Student: The target is a Methanobrevibacter protein containing a formylmethanofuran dehydrogenase subunit E domain. The site is a patch of helices and loops, and the binder is a nanobody.

The target sequence is: MIKKFEDVTKFHGHECPGSAIGYKAAKIAAEKLNINPSEDEEIVAIVENDSCAVDSIQVVLSCTFGKGNLIFNDYGKGVYTIINRKENKAIRLSMKESFNPMKINPEFGSLKEKERNSSINNEEKKLLSKVTSEICNYIINMPDDEIFSIEEVKIDIPEKANIYKSIVCDKCGELTSEHRLKKYGKERVCIPCYESLKNK

The starting nanobody is: EVQLVESGGGLVQPGGSLRLSCAASGFTFRYNSMSWVRQAPGKGLEWIGRILVLGDTDYNPSLKSLVTISRDNSKNTLYLQMNSLRAEDTATYYCARGRSTNSPDLDIWGQGTTVTVSS

Computed backbone of the complex, before any changes:
Amino acid sequence: MIKKFEDVTKFHGHECPGSAIGYKAAKIAAEKLNINPSEDEEIVAIVENDSCAVDSIQVVLSCTFGKGNLIFNDYGKGVYTIINRKENKAIRLSMKESFNPMKINPEFGSLKEKERNSSINNEEKKLLSKVTSEICNYIINMPDDEIFSIEEVKIDIPEKANIYKSIVCDKCGELTSEHRLKKYGKERVCIPCYESLKNK
Amino acid sequence: EVQLVESGGGLVQPGGSLRLSCAASGFTFRYNSMSWVRQAPGKGLEWIGRILVLGDTDYNPSLKSLVTISRDNSKNTLYLQMNSLRAEDTATYYCARGRSTNSPDLDIWGQGTTVTVSS
Repeated sequence: MIKKFEDVTKFHGHECPGSAIGYKAAKIAAEKLNINPSEDEEIVAIVENDSCAVDSIQVVLSCTFGKGNLIFNDYGKGVYTIINRKENKAIRLSMKESFNPMKINPEFGSLKEKERNSSINNEEKKLLSKVTSEICNYIINMPDDEIFSIEEVKIDIPEKANIYKSIVCDKCGELTSEHRLKKYGKERVCIPCYESLKNK
Repeated sequence: EVQLVESGGGLVQPGGSLRLSCAASGFTFRYNSMSWVRQAPGKGLEWIGRILVLGDTDYNPSLKSLVTISRDNSKNTLYLQMNSLRAEDTATYYCARGRSTNSPDLDIWGQGTTVTVSS
């Protein structure tokens, strides 16, 4: 059963337009790729930004940083690629330039600025909440292709994660996955310790 | 019940202007793209244009300079402004829910309103 937007907001802690965008993307991908939640190890998400939308991808598709089936490419792009390994299918969703949720309610920007600056009063907080919910409802309910360019793609399927044992860093003693240790002379040290030693 | 009801048709002289309205009910108007389509007597359907949820418009290139589509979400109403009307613009004008550019997305239609352009 596909998770609801309320499950995303419970996880994320509040409603935001970014999480509604990510929920929409996840829902589109689930429909077009025939995603079955019981087979979530076969689903991979490649996200090209670290916005609130990524939380929705994780909740809805069970593609998580910790499971290794959420891949982050730090490009700042509004692009989400979802891969169903079982079906050998992938879909690329790219946010359209024409999509501007500020057109839904222009007050959102000014109210968010007040919130960021801690100058927002209680009446304005209520209004911000109402405006945010309105924007989220538009995003969830409006046509898919008014938000995203949607394209079936061929992509190299990422390999599943390896299992590595943890051993101690020779400098700080902290447990570190063995494939992440660096050699410094005859020692094997964690990356922070390596960088500290190298910069001396 | 889902309904679209066009109004504002009638007789207009060549060179004149006319604004058609389409009242929507039974669905959440503001979440839907809307289109105008017309049918001249004895002819096929001709797509006029659409307005997207956030207000962007897209028009049939042959009609682009003559028409403007707008919406008022507070009144659940779609509008078609037509200018510099000619006899060849005589048709039944329909509003429809959805987009027509990529698929037969026009799933709900009004009954139409007739515009006659004549001296």

How do they meet?

Tutor: All structures and changes in binding here are computed, not measured. Numbering runs sequentially along each chain, without an antibody scheme. The nanobody's CDR1 loop lies by target Tyr138, CDR2 by Met142 and Glu146, and CDR3 by Asp145. Each variant is built on the best design so far, the template.

Student: True or false: the variant with p.Ser33Arg, p.Leu54Tyr, p.Asp56Ala and p.Arg99Leu would outperform the starting template.

Tutor: False, it is predicted to underperform badly, with no reliable pose. Binder Asp56 and Arg99 give up salt bridges to target Lys103 and Asp145, while two other contacting residues grow bulkier. No single mutation can be blamed.

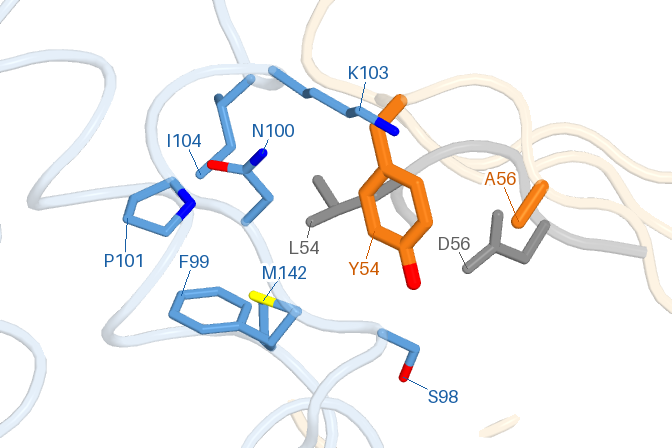
Mutations p.Leu54Tyr and p.Asp56Ala, with old side chains gray, new ones orange and target residues, including Phe99 and Lys103, blue. Dashes in these pictures mark polar contacts in a single prediction; only those that persist from model to model count as bonds in the text.

Student: Does combining p.Arg30Lys, p.Asn32Ser, p.Arg99Asn and p.Asn102Leu compromise recognition?

Tutor: No, predicted recognition improves, and this becomes the template. Binder Lys30 rests on target Tyr138 as arginine does, and positions 32 and 102 make no lasting contact before or after. Binder Asn99 trades the salt bridge for a faint touch on target Asp145 and Glu146. These contacts don't explain the gain.

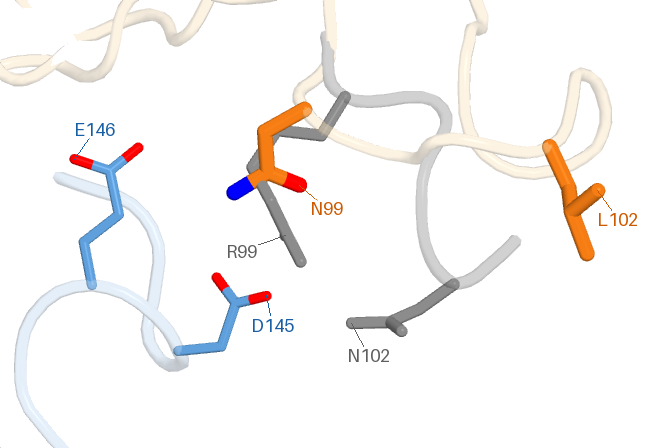
Mutations p.Arg99Asn and p.Asn102Leu, with target Asp145 and Glu146.

Student: Might the p.Pro104Glu variant be expected to bind more poorly?

Tutor: No; it is expected to bind better, and the mutation is kept. Binder Glu104 only grazes target Asp145, where proline makes no steady contact. However, binder Ser100 gains a backbone-to-backbone hydrogen bond with target Asp144, and binder Ser103 gains hydrogen bonds to Asp145, though binder Ser33 loses its bond to target Glu146. Removing the rigid proline may let CDR3 settle against the target.

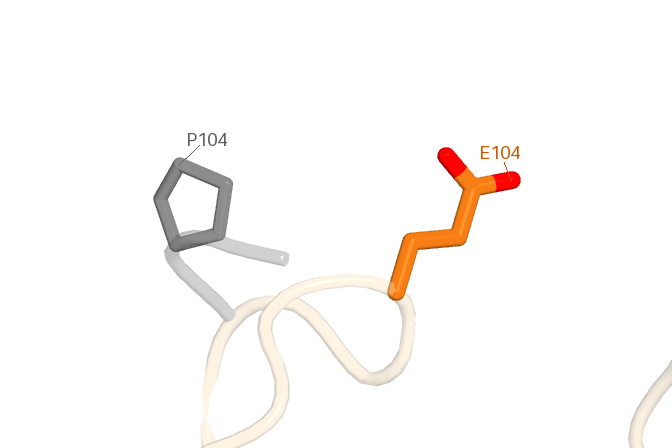
Mutation p.Pro104Glu, with the old binder laid onto the new pose.

Student: Assess whether p.Tyr31Ser, p.Ser33Glu, p.Thr101Lys and p.Ser103Leu together damage binding.

Tutor: They do; predicted binding suffers severely, and no dependable pose emerges. The binder loses Tyr31's ring against target Tyr138 and Ser103's hydroxyl by target Asp145, and gains a negative charge near target Glu146. Any of these could contribute.

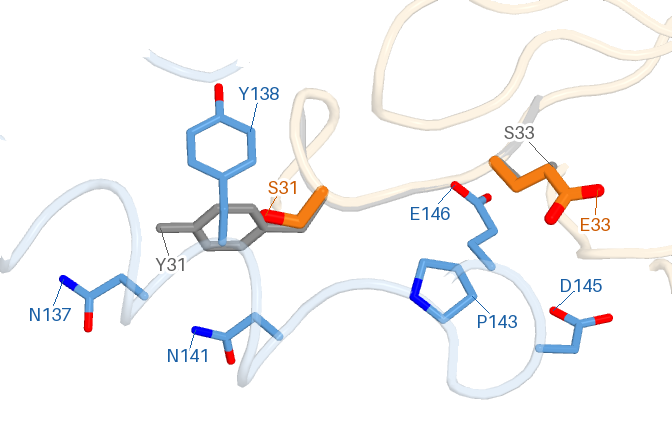
Mutations p.Tyr31Ser and p.Ser33Glu on the earlier pose, with target Tyr138 and Glu146.

Student: True or false: the p.Ser103Thr variant would outperform the template.

Tutor: True, it is predicted to, and it becomes the template. Binder Thr103 retains the hydrogen bonds to target Asp145 and adds packing against both Pro143 and Asp145. Threonine keeps the hydroxyl, and its extra methyl probably fills a little space.

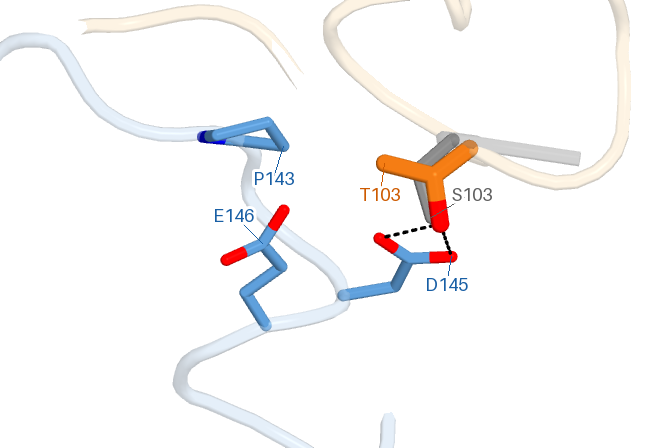
Mutation p.Ser103Thr, with target Pro143, Asp145 and Glu146.

Student: Does p.Ser100Tyr compromise recognition?

Tutor: Yes, modelled recognition is badly compromised. The backbone bond to target Asp144 disappears, and tyrosine finds no lasting partner. Binder Tyr31 also loses target Asn137, and binder Leu54 loses target Lys103. Even a backbone bond can depend on the side chain, perhaps because a bulky ring displaces the loop.

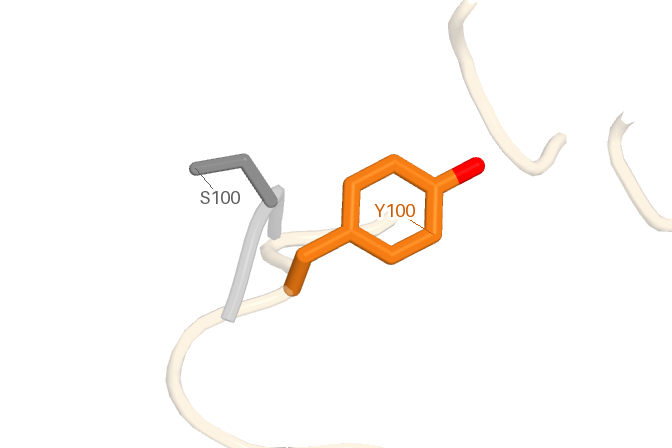
Mutation p.Ser100Tyr, with the old binder laid onto the new pose.

Student: Might the p.Thr101Ile variant bind more poorly?

Tutor: Yes, far poorer binding is expected, with no convincing pose. Binder Thr101 only brushes target Lys32, Asp144 and Asp145, so its contacts hardly explain such a drop. A purely hydrophobic side chain may be unsuited to those charged surroundings.

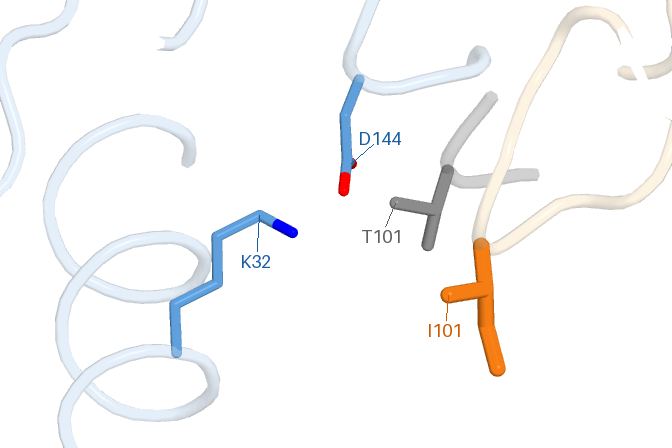
Mutation p.Thr101Ile on the earlier pose, with target Lys32 and Asp144.

Student: Assess whether p.Tyr31His, p.Leu52Tyr, p.Ser100Ile and p.Thr103Tyr together damage binding.

Tutor: They do; computed binding suffers greatly, and the binder cannot be placed reliably. All four replace contacting residues, including binder Leu52, which lies against target Glu146. Added bulk along the target's Pro143 to Glu146 stretch is a plausible cause, but the effects cannot be separated.

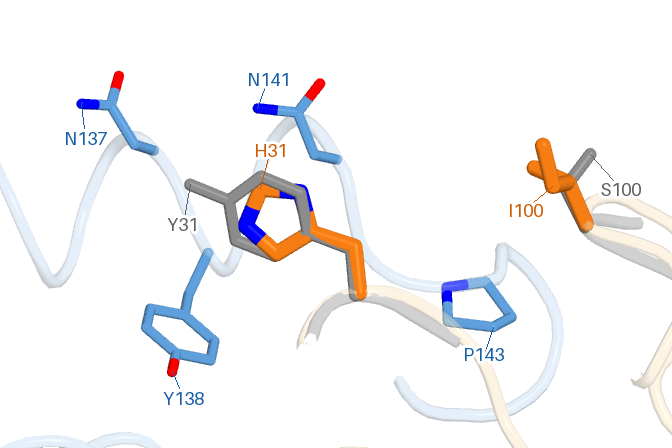
Mutations p.Tyr31His and p.Ser100Ile on the earlier pose, with target Tyr138, Asn141 and Pro143.

Student: True or false: the p.Leu102Gln variant would outperform the template.

Tutor: False, the two are predicted to roughly tie, so leucine stays. Either side chain just skims target Asp145, suggesting that this position need not be hydrophobic.

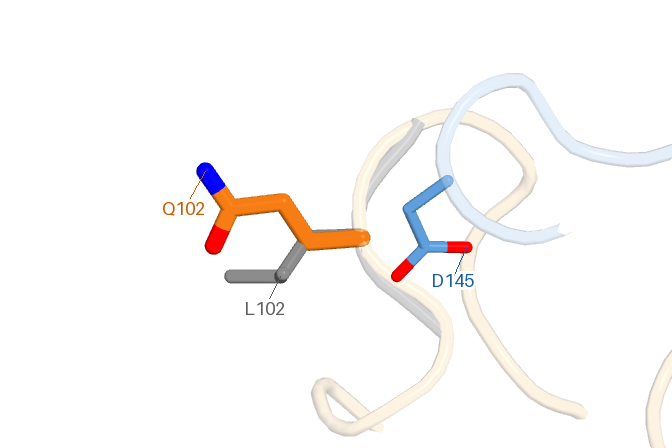
Mutation p.Leu102Gln, with target Asp145.

Student: Does p.Ser33His compromise recognition?

Tutor: Yes, predicted recognition falls sharply. Binder Ser33 lightly touches target Pro143 and Glu146. Histidine presses against Pro143, while binder Thr103 loses its own packing there and a hydrogen bond to target Asp145. The ring seems to compete with CDR3 for space, so a new contact can cost better ones.

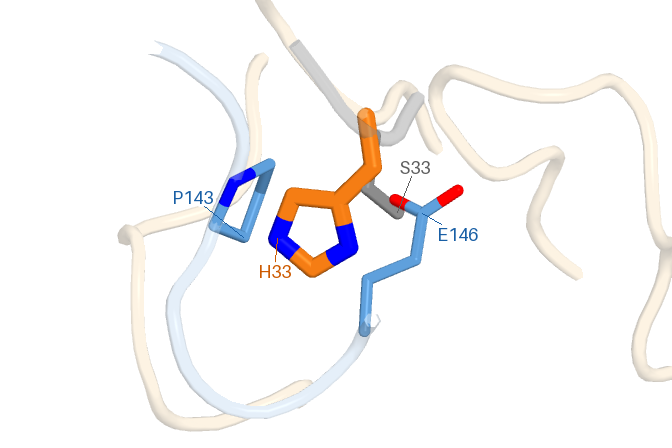
Mutation p.Ser33His, with target Pro143 and Glu146.

Student: Might the p.Tyr31Leu variant be expected to bind more poorly?

Tutor: Yes, poorer binding is expected. Binder Tyr31 lies across target Asn137, Tyr138 and Asn141, whereas leucine no longer reaches Asn137. The longer, flat aromatic side chain probably covers this helix face better.

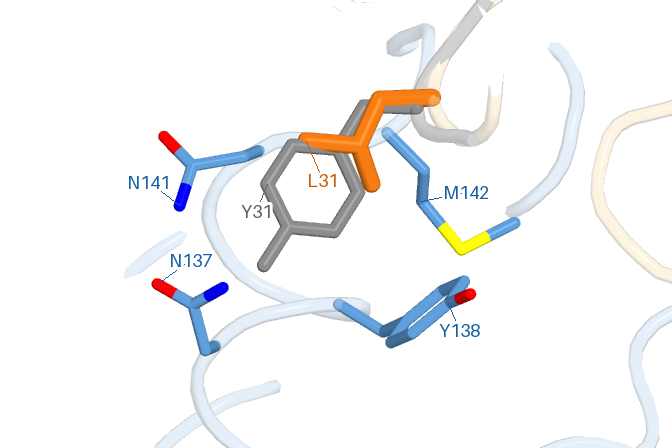
Mutation p.Tyr31Leu, with target Asn137, Tyr138 and Asn141.

Student: Assess whether p.Thr103Tyr alone damages binding.

Tutor: It does; modelled binding suffers heavily. Tyrosine keeps the backbone bond to target Asp145 and leans on Asp145 and Glu146, but loses the other hydrogen bond and the packing against target Pro143. Its hydroxyl presumably sits too far out to replace that of serine or threonine.

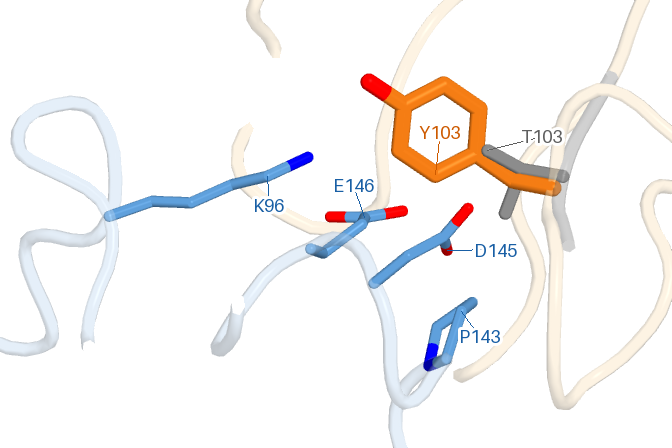
Mutation p.Thr103Tyr, with target Pro143, Asp145 and Glu146.

Student: True or false: the variant with p.Lys30Ser, p.Tyr31Asp, p.Leu52Arg and p.Leu102Lys would outperform the template.

Tutor: False, it is predicted to fall far short, without a trustworthy pose. Binder Lys30 and Tyr31 both rest on target Tyr138, and short polar replacements would likely uncover it. Binder Leu52, against target Glu146, changes too, so the cause remains uncertain.

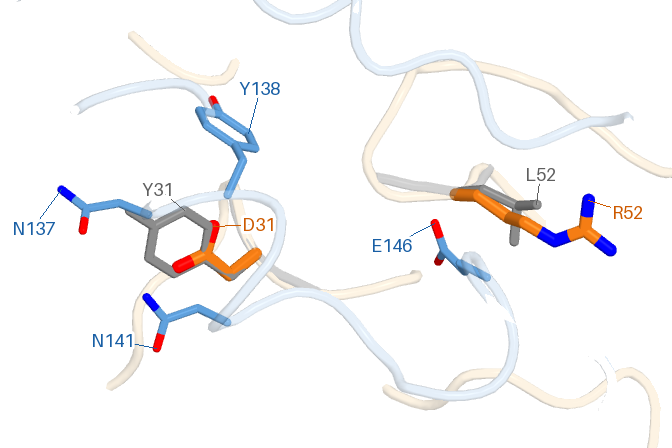
Mutations p.Tyr31Asp and p.Leu52Arg on the earlier pose, with target Tyr138 and Glu146.

Student: Does p.Leu102Phe compromise recognition?

Tutor: No, predicted recognition is essentially unaffected, and the template stays. Where leucine grazes target Asp145, phenylalanine reaches target Ile150, and binder Thr101 gains packing and a hydrogen bond with target Asp144. These extra contacts bring no evident benefit.

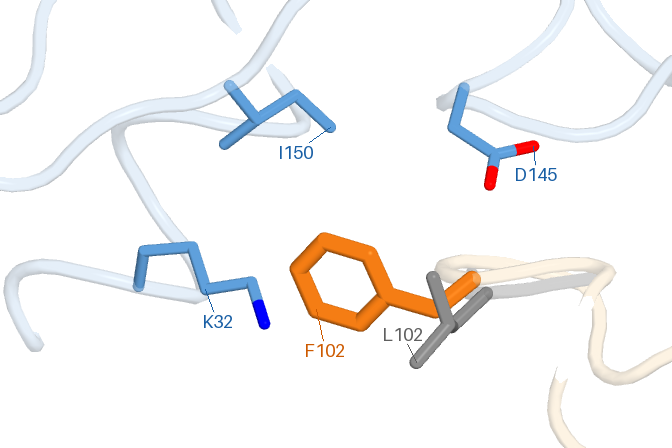
Mutation p.Leu102Phe, with target Lys32, Asp145 and Ile150.

Student: Might the p.Leu54Glu variant bind more poorly?

Tutor: Yes, much poorer binding is expected, with no settled pose. Binder Leu54 nestles among target Phe99, Lys103, Ile104 and Met142. That patch is mostly hydrophobic, and stripping water from a carboxylate to bury it there is probably costly.

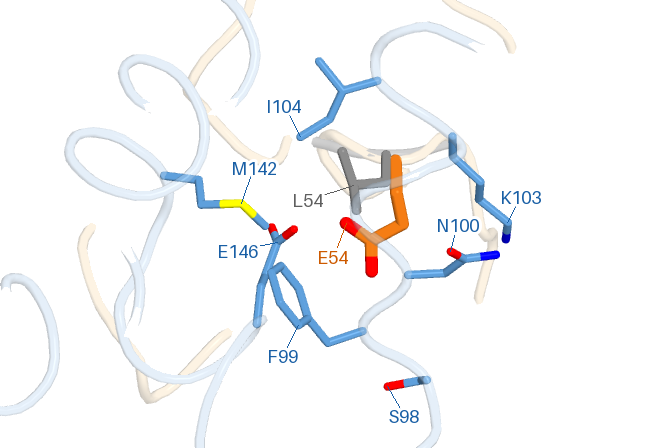
Mutation p.Leu54Glu on the earlier pose, with target Phe99, Lys103, Ile104 and Met142.

Student: Assess whether p.Leu54Lys damages binding.

Tutor: It does; predicted binding again suffers severely, and no credible pose replaces leucine's packing. Since both charges fare badly, the patch appears to need a nonpolar partner.

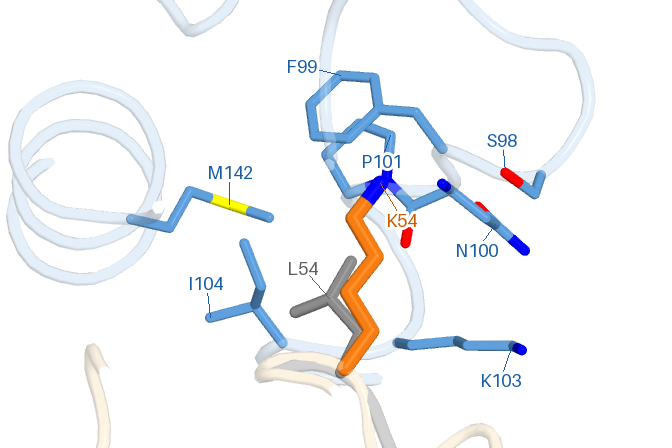
Mutation p.Leu54Lys on the earlier pose, with target Phe99, Lys103, Ile104 and Met142.

Student: True or false: the p.Leu102Asn variant would outperform the template.

Tutor: False, restoring the starting residue is predicted to underperform. The light touch on target Asp145 goes, and the interface shifts. Binder Ser33 and Asn99 gain hydrogen bonds to target Glu146, and Asn99 also to Asp145. But binder Ser100 loses its backbone bond to target Asp144, and binder Val53 and Leu54 lose packing against target Glu146 and Lys103, respectively. Since glutamine is tolerated, polarity alone is an unlikely cause; asparagine may favor another loop shape.

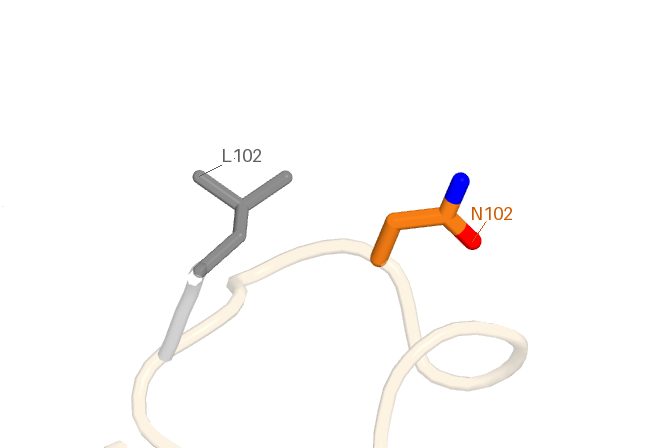
Mutation p.Leu102Asn, with the old binder laid onto the new pose.

Student: Does combining p.Val53Asn, p.Asp56Glu, p.Thr101Glu and p.Leu102Tyr compromise recognition?

Tutor: Yes, computed recognition is severely compromised, leaving the pose uncertain. Binder Val53 normally sits against target Tyr138, Met142, Pro143 and Glu146, where asparagine may fit poorly. Binder Glu101 could also repel target Asp144 and Asp145, but neither effect is isolated.

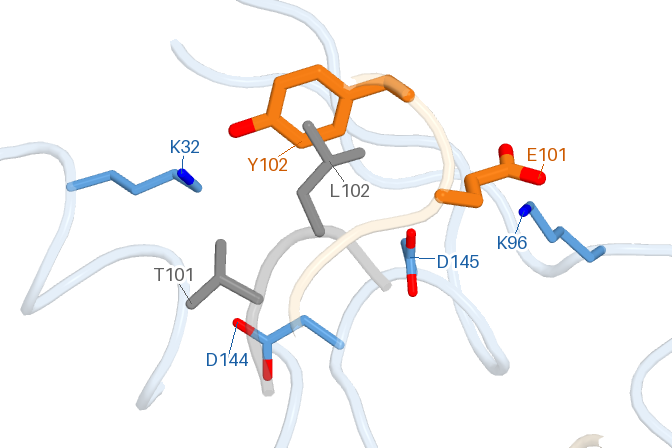
Mutations p.Thr101Glu and p.Leu102Tyr on the earlier pose, with target Lys32, Lys96, Asp144 and Asp145.

Student: Which design is best overall?

Tutor: The template carrying p.Arg30Lys, p.Asn32Ser, p.Arg99Asn, p.Asn102Leu, p.Ser103Thr and p.Pro104Glu. It has a confidently modelled interface and is predicted to bind far better than the start.

Its sequence is: EVQLVESGGGLVQPGGSLRLSCAASGFTFKYSSMSWVRQAPGKGLEWIGRILVLGDTDYNPSLKSLVTISRDNSKNTLYLQMNSLRAEDTATYYCARGNSTLTEDLDIWGQGTTVTVSS

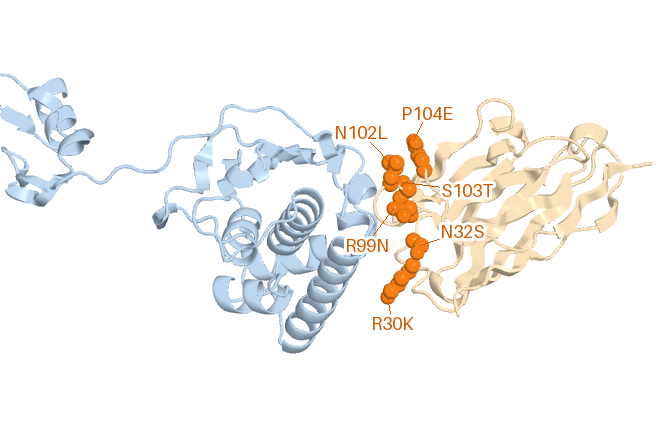
The final complex, with the target pale blue, the binder pale orange and side chains that differ from the start as orange spheres.

Student: What does this target want from a binder?

Tutor: The predictions favor hydrophobic Val53 and Leu54 on the binder around target Met142, and aromatic Tyr31 beside Lys30 over target Tyr138. Binder Leu52 rests on target Glu146 and binder Asp56 pairs with target Lys103, although positions 30, 52, 53 and 56 are never changed alone. In CDR3, the predictions favor small Ser100 and Thr103 hydrogen bonding to target Asp144 and Asp145, with glutamate over proline at binder position 104. Binder position 102 accepts leucine, glutamine or phenylalanine. They argue against giving the binder a charge at 54, leucine at 31, isoleucine at 101, asparagine at 102, or bulky rings at 33, 100 and 103.